# Substitutions in a minibinder against a polyketide cyclase

The target is a polyketide cyclase from Nocardiopsaceae.

Target sequence: MRLTRRTGLPEGLRSRISLQRGERVLAVTGGGADAALVATDRALHLPDGHAVPWEHIDRARWTEEGLTFTEEGHGRRVFGVEDPGRLAEVVYERVTATIVVSRHVPLEGGGEDGEGFRLVARRPPGGTDVSWQVHVDEGVDPQDPRVAALAGPELAALRAQMGV

Starting binder: MKLFRYLVKDREKGEHSFGVVEARSFNEALERVKRRYPGASVYPAKEEDPEGLALIRRFPRELSEEALRALDAYVERARRR

Predicted starting complex, target first:
Amino acid sequence: MRLTRRTGLPEGLRSRISLQRGERVLAVTGGGADAALVATDRALHLPDGHAVPWEHIDRARWTEEGLTFTEEGHGRRVFGVEDPGRLAEVVYERVTATIVVSRHVPLEGGGEDGEGFRLVARRPPGGTDVSWQVHVDEGVDPQDPRVAALAGPELAALRAQMGV
Amino acid sequence: MKLFRYLVKDREKGEHSFGVVEARSFNEALERVKRRYPGASVYPAKEEDPEGLALIRRFPRELSEEALRALDAYVERARRR
């Protein structure tokens, strides 16, 4: 194995993904261009060329099926990963690095870590802006009226505590 | 409050997950993640602890018994700080 050689893209893959200026490839799965995942400093590029920003990935895990995660706006994604290699480290590091606040809010009053939701602040790689997301716990209906009722006041309190 | 990155290994399901939790201390972070993933092995690391972060970063790639022992030893030391 040549450690100083390029971590280049599989044949044909470079033409199928769109890298932004300055975007750097960090890991590539094995296999052909039609099945490869390309992790960069900014996003996870899917085999069809769709780029998922790291701050849009939640609930990522490694299972017998491969890489599973929830993409904001698209729902659950599952990709078979033939040879995860360095990709596993990059996914872990990049997703967690986007999280700058994570506050759990229980739906029932008084409960310390009761079932509820998380208010999560994400910062894109290389950016300064923070966006807020609501991630419900497993088993909680995202349409539960208590989620909307509690999220607004809790977000306002968090923003006041942070001076924003 | 402080941020802790974490790794969770669920041997029964053959899965591992990762994320971030907010807590006042290492022990609180450990307890919060354990409640969320009962029965699983839990490995939190404070964001400003390079030893812990390096260990849990490597876990998804290295599943050896030696790596697991290193993670367990790190957690025991961190609980005592």
């Amino acid at each position: 194995m040549r450690l100083t050689r390029r971590t280049g893209l599989p044949e044909g893959l470079r033409s199928r993904i769109s890298l932004q200026r300055g975007e750097r490839v960090l890991a590539v799965t094995g296999g052909g261009a039609d099945a490869a995942l390309v992790a960069t400093d900014r996003a996870l590029h899917l085999p069809d060329g769709h780029a998922v920003p790291w701050e849009h990935i939640d609930r990522a895990r490694w299972t017998e099926e491969g890489l599973t995660f929830t993409e904001e706006g698209h729902g659950r994604r599952v990709f078979g990963v033939e040879d995860p290699g360095r990709l596993a480290e990059v996914v872990y590091e990049r997703v967690t690095a986007t999280i700058v606040v994570s506050r759990h809010v229980p739906l029932e009053g008084g409960g310390e870590d009761g079932e509820g939701f998380r208010l999560v602040a994400r910062r894109p790689p290389g950016g300064t802006d923070v966006s807020w997301q609501v991630h419900v716990d497993e088993g909680v209906d995202p349409q539960d009226p208590r989620v909307a009722a509690l999220a607004g006041p809790e977000l306002a309190a968090l923003r006041a505590q942070m001076g924003v | 409050m402080k941020l802790f990155r974490y790794l969770v290994k669920d041997r029964e399901k053959g899965e591992h997950s990762f994320g971030v939790v907010e807590a006042r201390s290492f022990n609180e972070a450990l307890e919060r993640v354990k409640r969320r993933y009962p029965g699983a092995s839990v490995y939190p690391a404070k964001e400003e602890d390079p030893e812990g972060l390096a260990l849990i970063r490597r876990f998804p790639r290295e599943l050896s018994e030696e790596a697991l022992r290193a993670l367990d030893a790190y957690v025991e030391r961190a609980r005592r700080r």

Every structure and outcome here is a computed prediction, and none comes from a measurement.

## Round 1: R5F

Relative to the starting design, R5F makes the predicted interaction with the target much weaker. R5, on the binder's first strand, lies against the target's T96 and hydrogen bonds to it. With phenylalanine there, the binder cannot be placed reliably. A rigid ring with no hydrogen-bond donor probably makes a poor partner for this threonine.

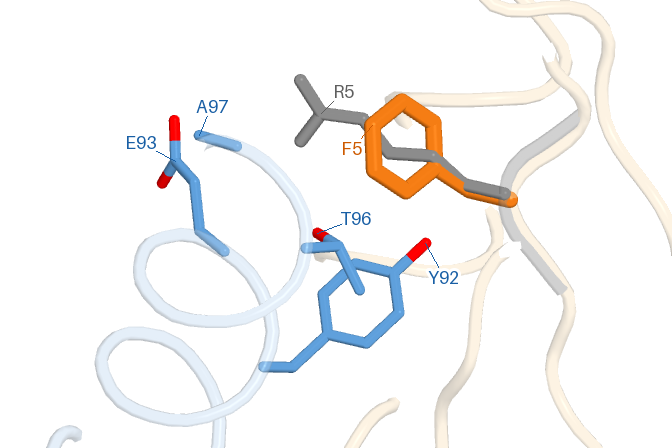
R5F laid onto the earlier pose near target Y92, E93, T96 and A97, with the old side chain in gray, the new one in orange and the target's residues in blue. Each close-up shows one of several predicted models, with close polar atoms joined by dashes; the description keeps to bonds found in a majority of the models.

## Round 2: S17V

The S17V variant is predicted to bind far less strongly. S17, on the binder's second strand, only grazes the target's A60 and R61, yet valine leaves the binding mode uncertain. Such light contact does not explain so large a loss, though there may be little room for a branched side chain.

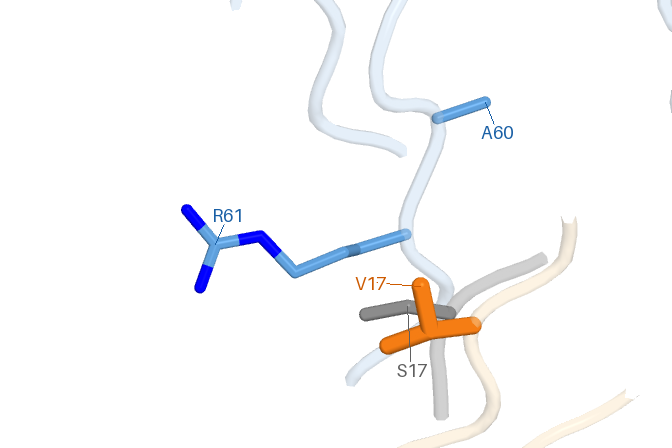
S17V with target A60 and R61.

## Round 3: R57Y

What R57Y does to predicted binding is reduce it sharply. From the binder's second helix, R57 rests against the target's Y92 and E93 and forms a salt bridge with E93, although it also sits near the like-charged R86. Tyrosine gives no dependable model of the complex. Losing the charge pair likely costs more than any relief from repulsion gains.

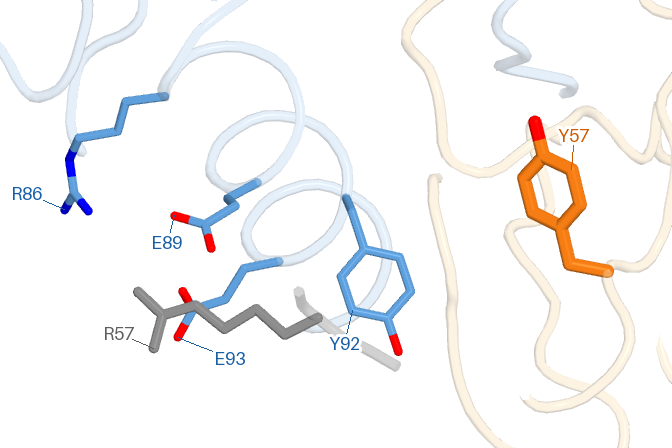
R57Y laid onto the earlier pose, with target R86, E89, Y92 and E93.

## Round 4: E15L

The predicted outcome for E15L, against the starting design, is a loss. E15, on the binder's second strand, leans on the target's T63, and with leucine no clear docking emerges. This spot may prefer a polar or acidic group, though the contact alone does not establish that.

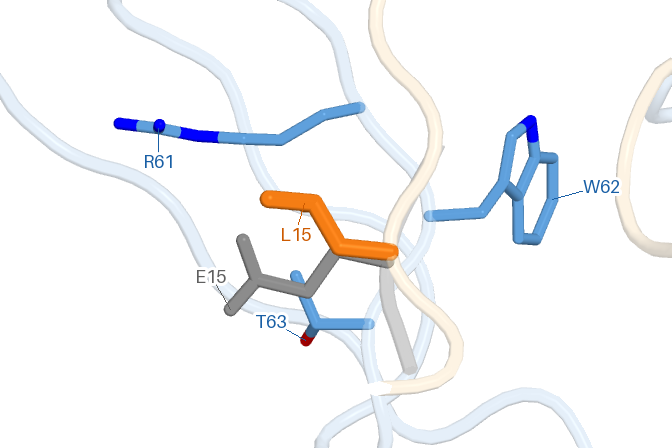
E15L with target R61, W62 and T63.

## Round 5: R57L

R57L makes the modelled interaction much weaker, and the binder's position becomes unreliable. Leucine could in principle cover part of the target's Y92, but it cannot replace arginine's salt bridge to E93. As with tyrosine, the missing positive charge is the likely problem.

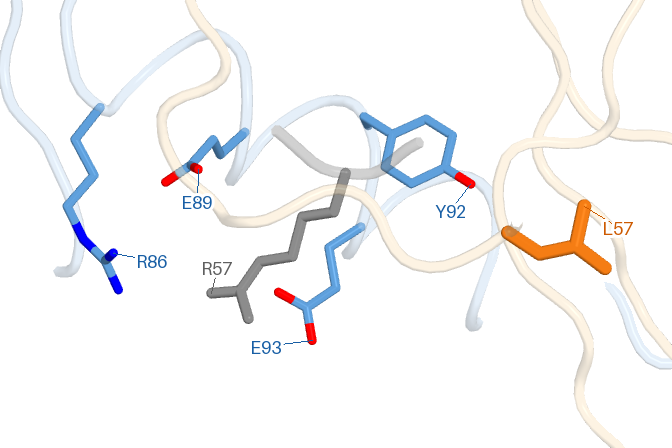
R57L laid onto the earlier pose, with target R86, E89, Y92 and E93.

## Round 6: L63G

The L63G variant is expected to bind much more strongly, and it becomes the working design. Position 63 is in a binder loop, where neither leucine nor glycine keeps steady contact with the target. The gains are elsewhere: binder S17 settles against target R61, and binder R57 adds a salt bridge to E89. Glycine allows backbone angles that other residues resist, so it may let the neighboring helix seat better.

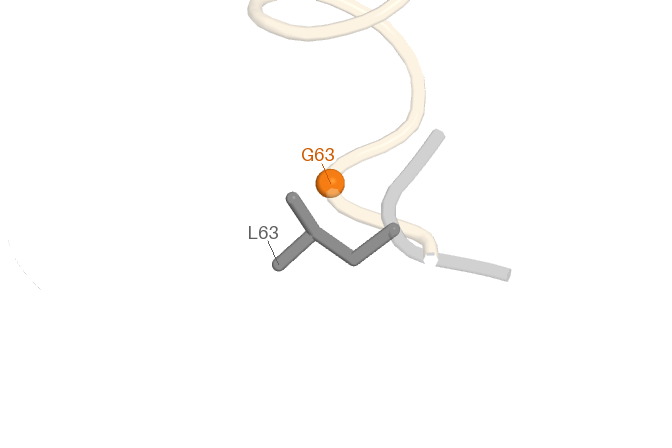
L63G, with no target residue close enough to be drawn.

## Round 7: E15K

What E15K does to predicted binding, relative to the working design, is cut it severely. The binder adopts a different pose, in which position 15 leaves the target's T63, touches P106 and forms a salt bridge with E154. A new charge pair is little comfort when the whole arrangement has changed. Leucine and lysine both remove the negative charge, which suggests that it helps favor the original pose.

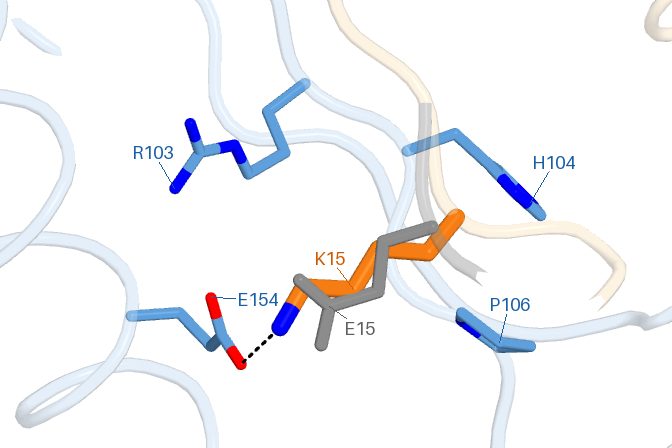
E15K with the old binder laid onto the new pose, beside target R103, H104, P106 and E154.

## Round 8: F18L

The computed outcome for F18L is a heavy loss. F18, on the binder's second strand, nestles among the target's A60, V91, Y92, V95 and T96. Leucine reaches only Y92 and T96. Binder H16 picks up hydrogen bonds to Y92, while binder I56 loses its hold on that ring. The smaller side chain apparently leaves a largely hydrophobic pocket underfilled.

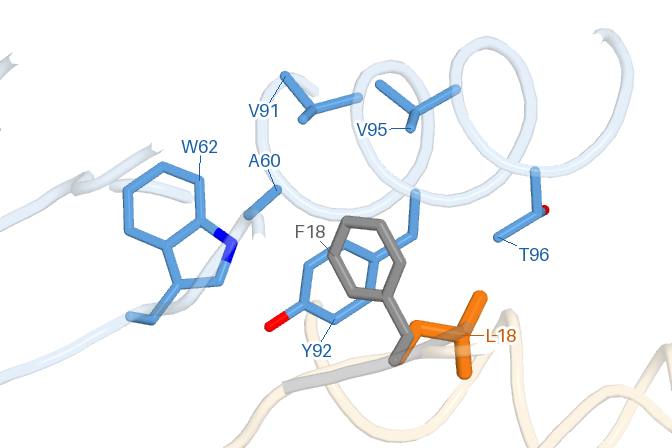
F18L with target A60, W62, V91, Y92, V95 and T96.

## Round 9: R57K

Relative to the working design, R57K leaves the predicted interaction about as strong as before, and it is not kept. Arginine at this stage forms salt bridges with the target's E89 and E93. Lysine gives up E89, keeps the bridge to E93 and lies against Y92. Set beside tyrosine and leucine, this suggests that a positive charge on a long, flexible chain is what counts.

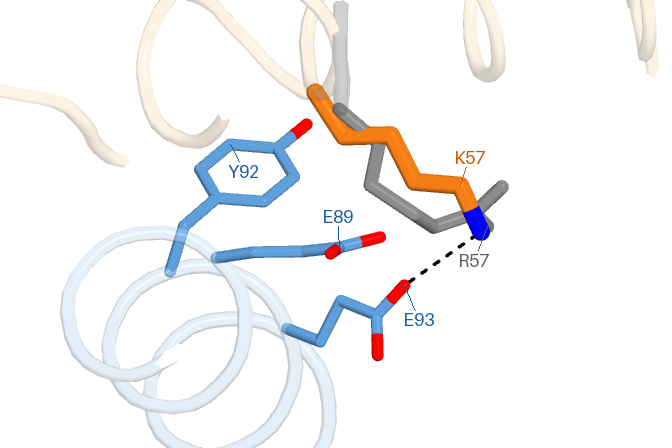
R57K with target E89, Y92 and E93.

## Round 10: L3Q

The L3Q variant is predicted to bind more strongly and is carried forward. On the binder's first strand, leucine touches the target's V100, whereas glutamine lies against V101 and hydrogen bonds to the backbone of S102.

Binder V20 now meets S102 too, and binder E22 trades its packing against S102 for a backbone-to-backbone hydrogen bond. Binder R35 loses its packing against D113. A strand's exposed backbone offers polar partners that leucine's side chain cannot use, which probably explains the advantage of an amide.

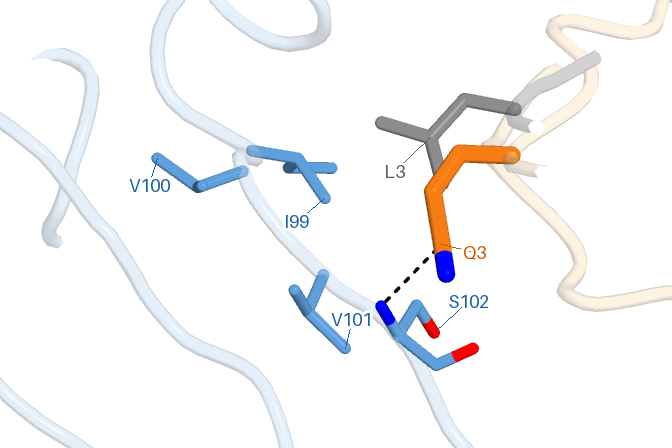
L3Q with target I99, V100, V101 and S102.

## Round 11: K9Y+K34R+L53E

What K9Y+K34R+L53E does to predicted binding is improve it, and all three substitutions join the working design. Position 9, on the binder's first strand, and position 34, on its first helix, have no lasting target contact before or after. On the second helix, L53 only brushes the target's Y92, while E53 hydrogen bonds to it. A carboxylate is a natural partner for a tyrosine hydroxyl, but the substitutions arrive together, so none can take the credit alone.

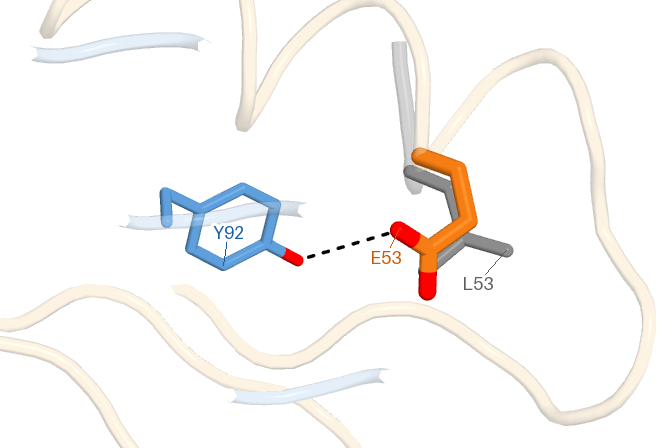
L53E with target Y92.

## Round 12: V21T

The predicted outcome for V21T is a wash, so valine stays. On the binder's second strand, both residues merely skim the target's S102. They are similar in size and shape, and threonine's hydroxyl finds no new bond to the target.

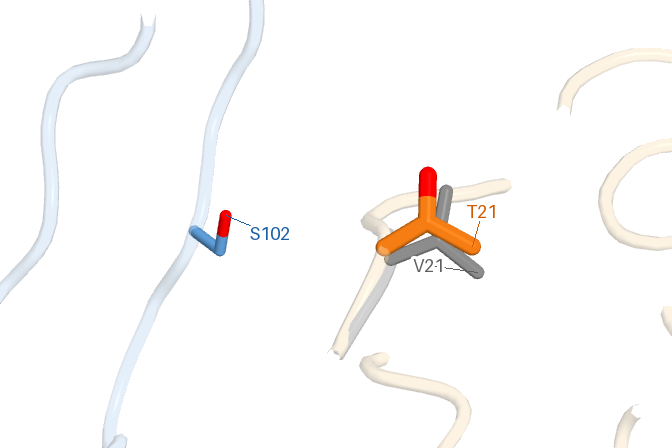
V21T with target S102.

## Round 13: R57F

Relative to the working design, R57F makes the predicted interaction far weaker. Binder R57 now lies along the target's E89 and Y92, without a steady salt bridge, and phenylalanine leaves no trustworthy docking. An aromatic neighbor for Y92 seems not to be enough. Even without a fixed charge pair, the acidic surroundings probably favor a cation.

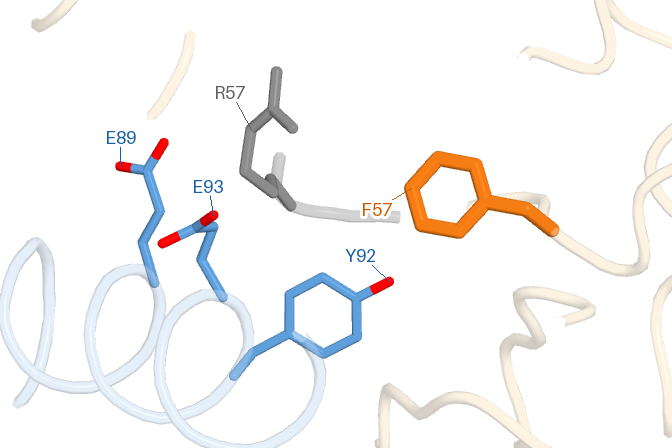
R57F laid onto the earlier pose, with target E89, Y92 and E93.

## Round 14: M1W

The M1W variant is expected to bind about as strongly as the working design, and it is not adopted. At the binder's N-terminus, methionine and tryptophan alike make only glancing contact with the target's R103. Extra bulk seems to offer little when it finds no surface to bury against.

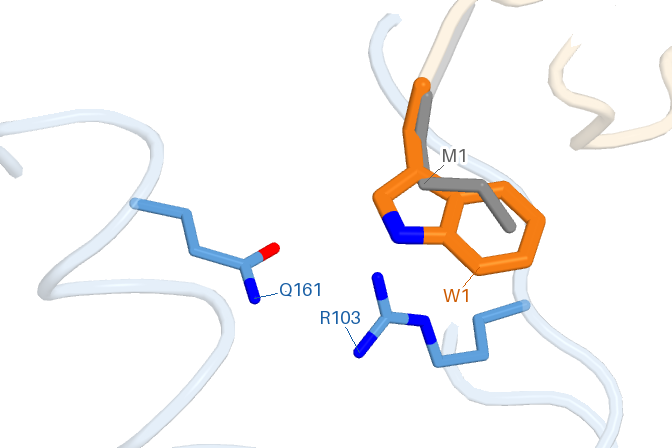
M1W with target R103 and Q161.

## Round 15: R61Y

What R61Y does to modelled binding is reduce it. The binder's R61, on its second helix, lies against the target's E89 and forms a salt bridge with it. Tyrosine instead touches G85 and R86. Those new contacts apparently fail to repay the lost charge pair.

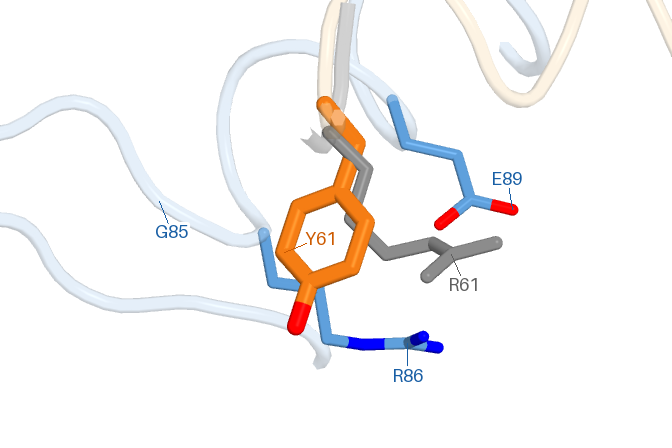
R61Y with target G85, R86 and E89.

## Round 16: R57I

The predicted outcome for R57I is a large loss. Arginine's contacts with the target's E89 and Y92 give way to a complex that cannot be modelled with any certainty. Isoleucine is short, branched and uncharged, and it fits the pattern at this position: among the replacements tried, only positively charged lysine holds up.

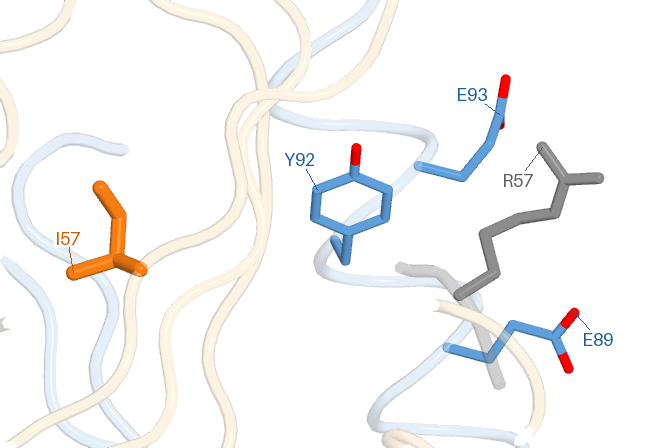
R57I laid onto the earlier pose, with target E89, Y92 and E93.

## Round 17: F18L

Retried on the current working design, F18L makes the predicted interaction much weaker. Leucine again keeps the target's Y92 and T96 but loses A60, V91 and V95. Binder I56 and R57 also come away from Y92, and binder E22 loses its backbone hydrogen bond to S102. The full ring appears to help seat the surrounding interface, and the intervening improvements do not make it dispensable.

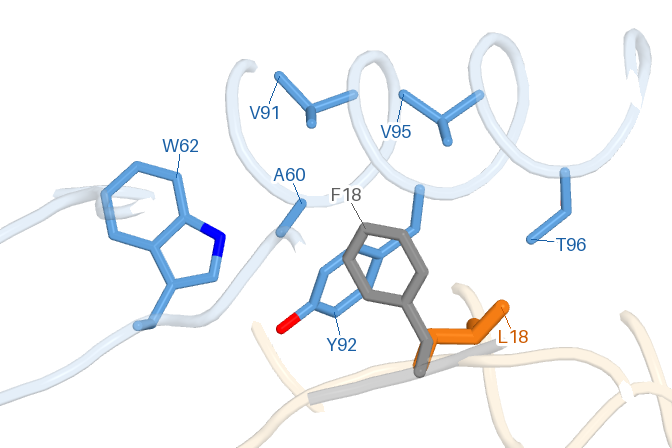
F18L with target A60, W62, V91, Y92, V95 and T96.

## The final design: L3Q+K9Y+K34R+L53E+L63G

The best design overall is the one from round 11. It is predicted to bind far better than the starting binder, and its interface is modelled with confidence.

Final binder: MKQFRYLVYDREKGEHSFGVVEARSFNEALERVRRRYPGASVYPAKEEDPEGEALIRRFPREGSEEALRALDAYVERARRR

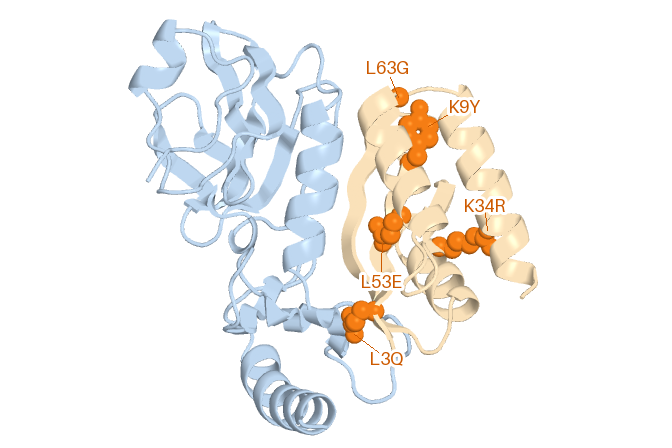
The whole final complex, with the target in pale blue, the binder in pale orange and the side chains that differ from the start as orange spheres.

## What this target wants from a binder

The predictions favor a full aromatic ring at binder position 18, filling the pocket formed by target A60, V91, Y92, V95 and T96. Around it, binder V20 covers T96 and I99, I56 meets Y92, and P60 meets A88. Backbone hydrogen bonds secure the second strand on either side, from binder H16 to target W62 and from binder E22 to target S102.

The polar contacts favor glutamine at binder position 3, where it reaches the S102 backbone, and positive side chains facing the target's acidic helix: arginine or lysine at 57, and arginine at 61. Binder E22, R35 and R36 pair with target R103, D113 and D137, respectively, though these positions go untested. E53 hydrogen bonds to target Y92, but its separate value is unknown.

The models also favor keeping the binder's R5, E15 and small S17, along with glycine in the loop at 63. They disfavor shrinking F18 to leucine, reversing the charge at 15, and putting hydrophobic or aromatic side chains in place of the charged residues tested at 5, 15, 57 and 61.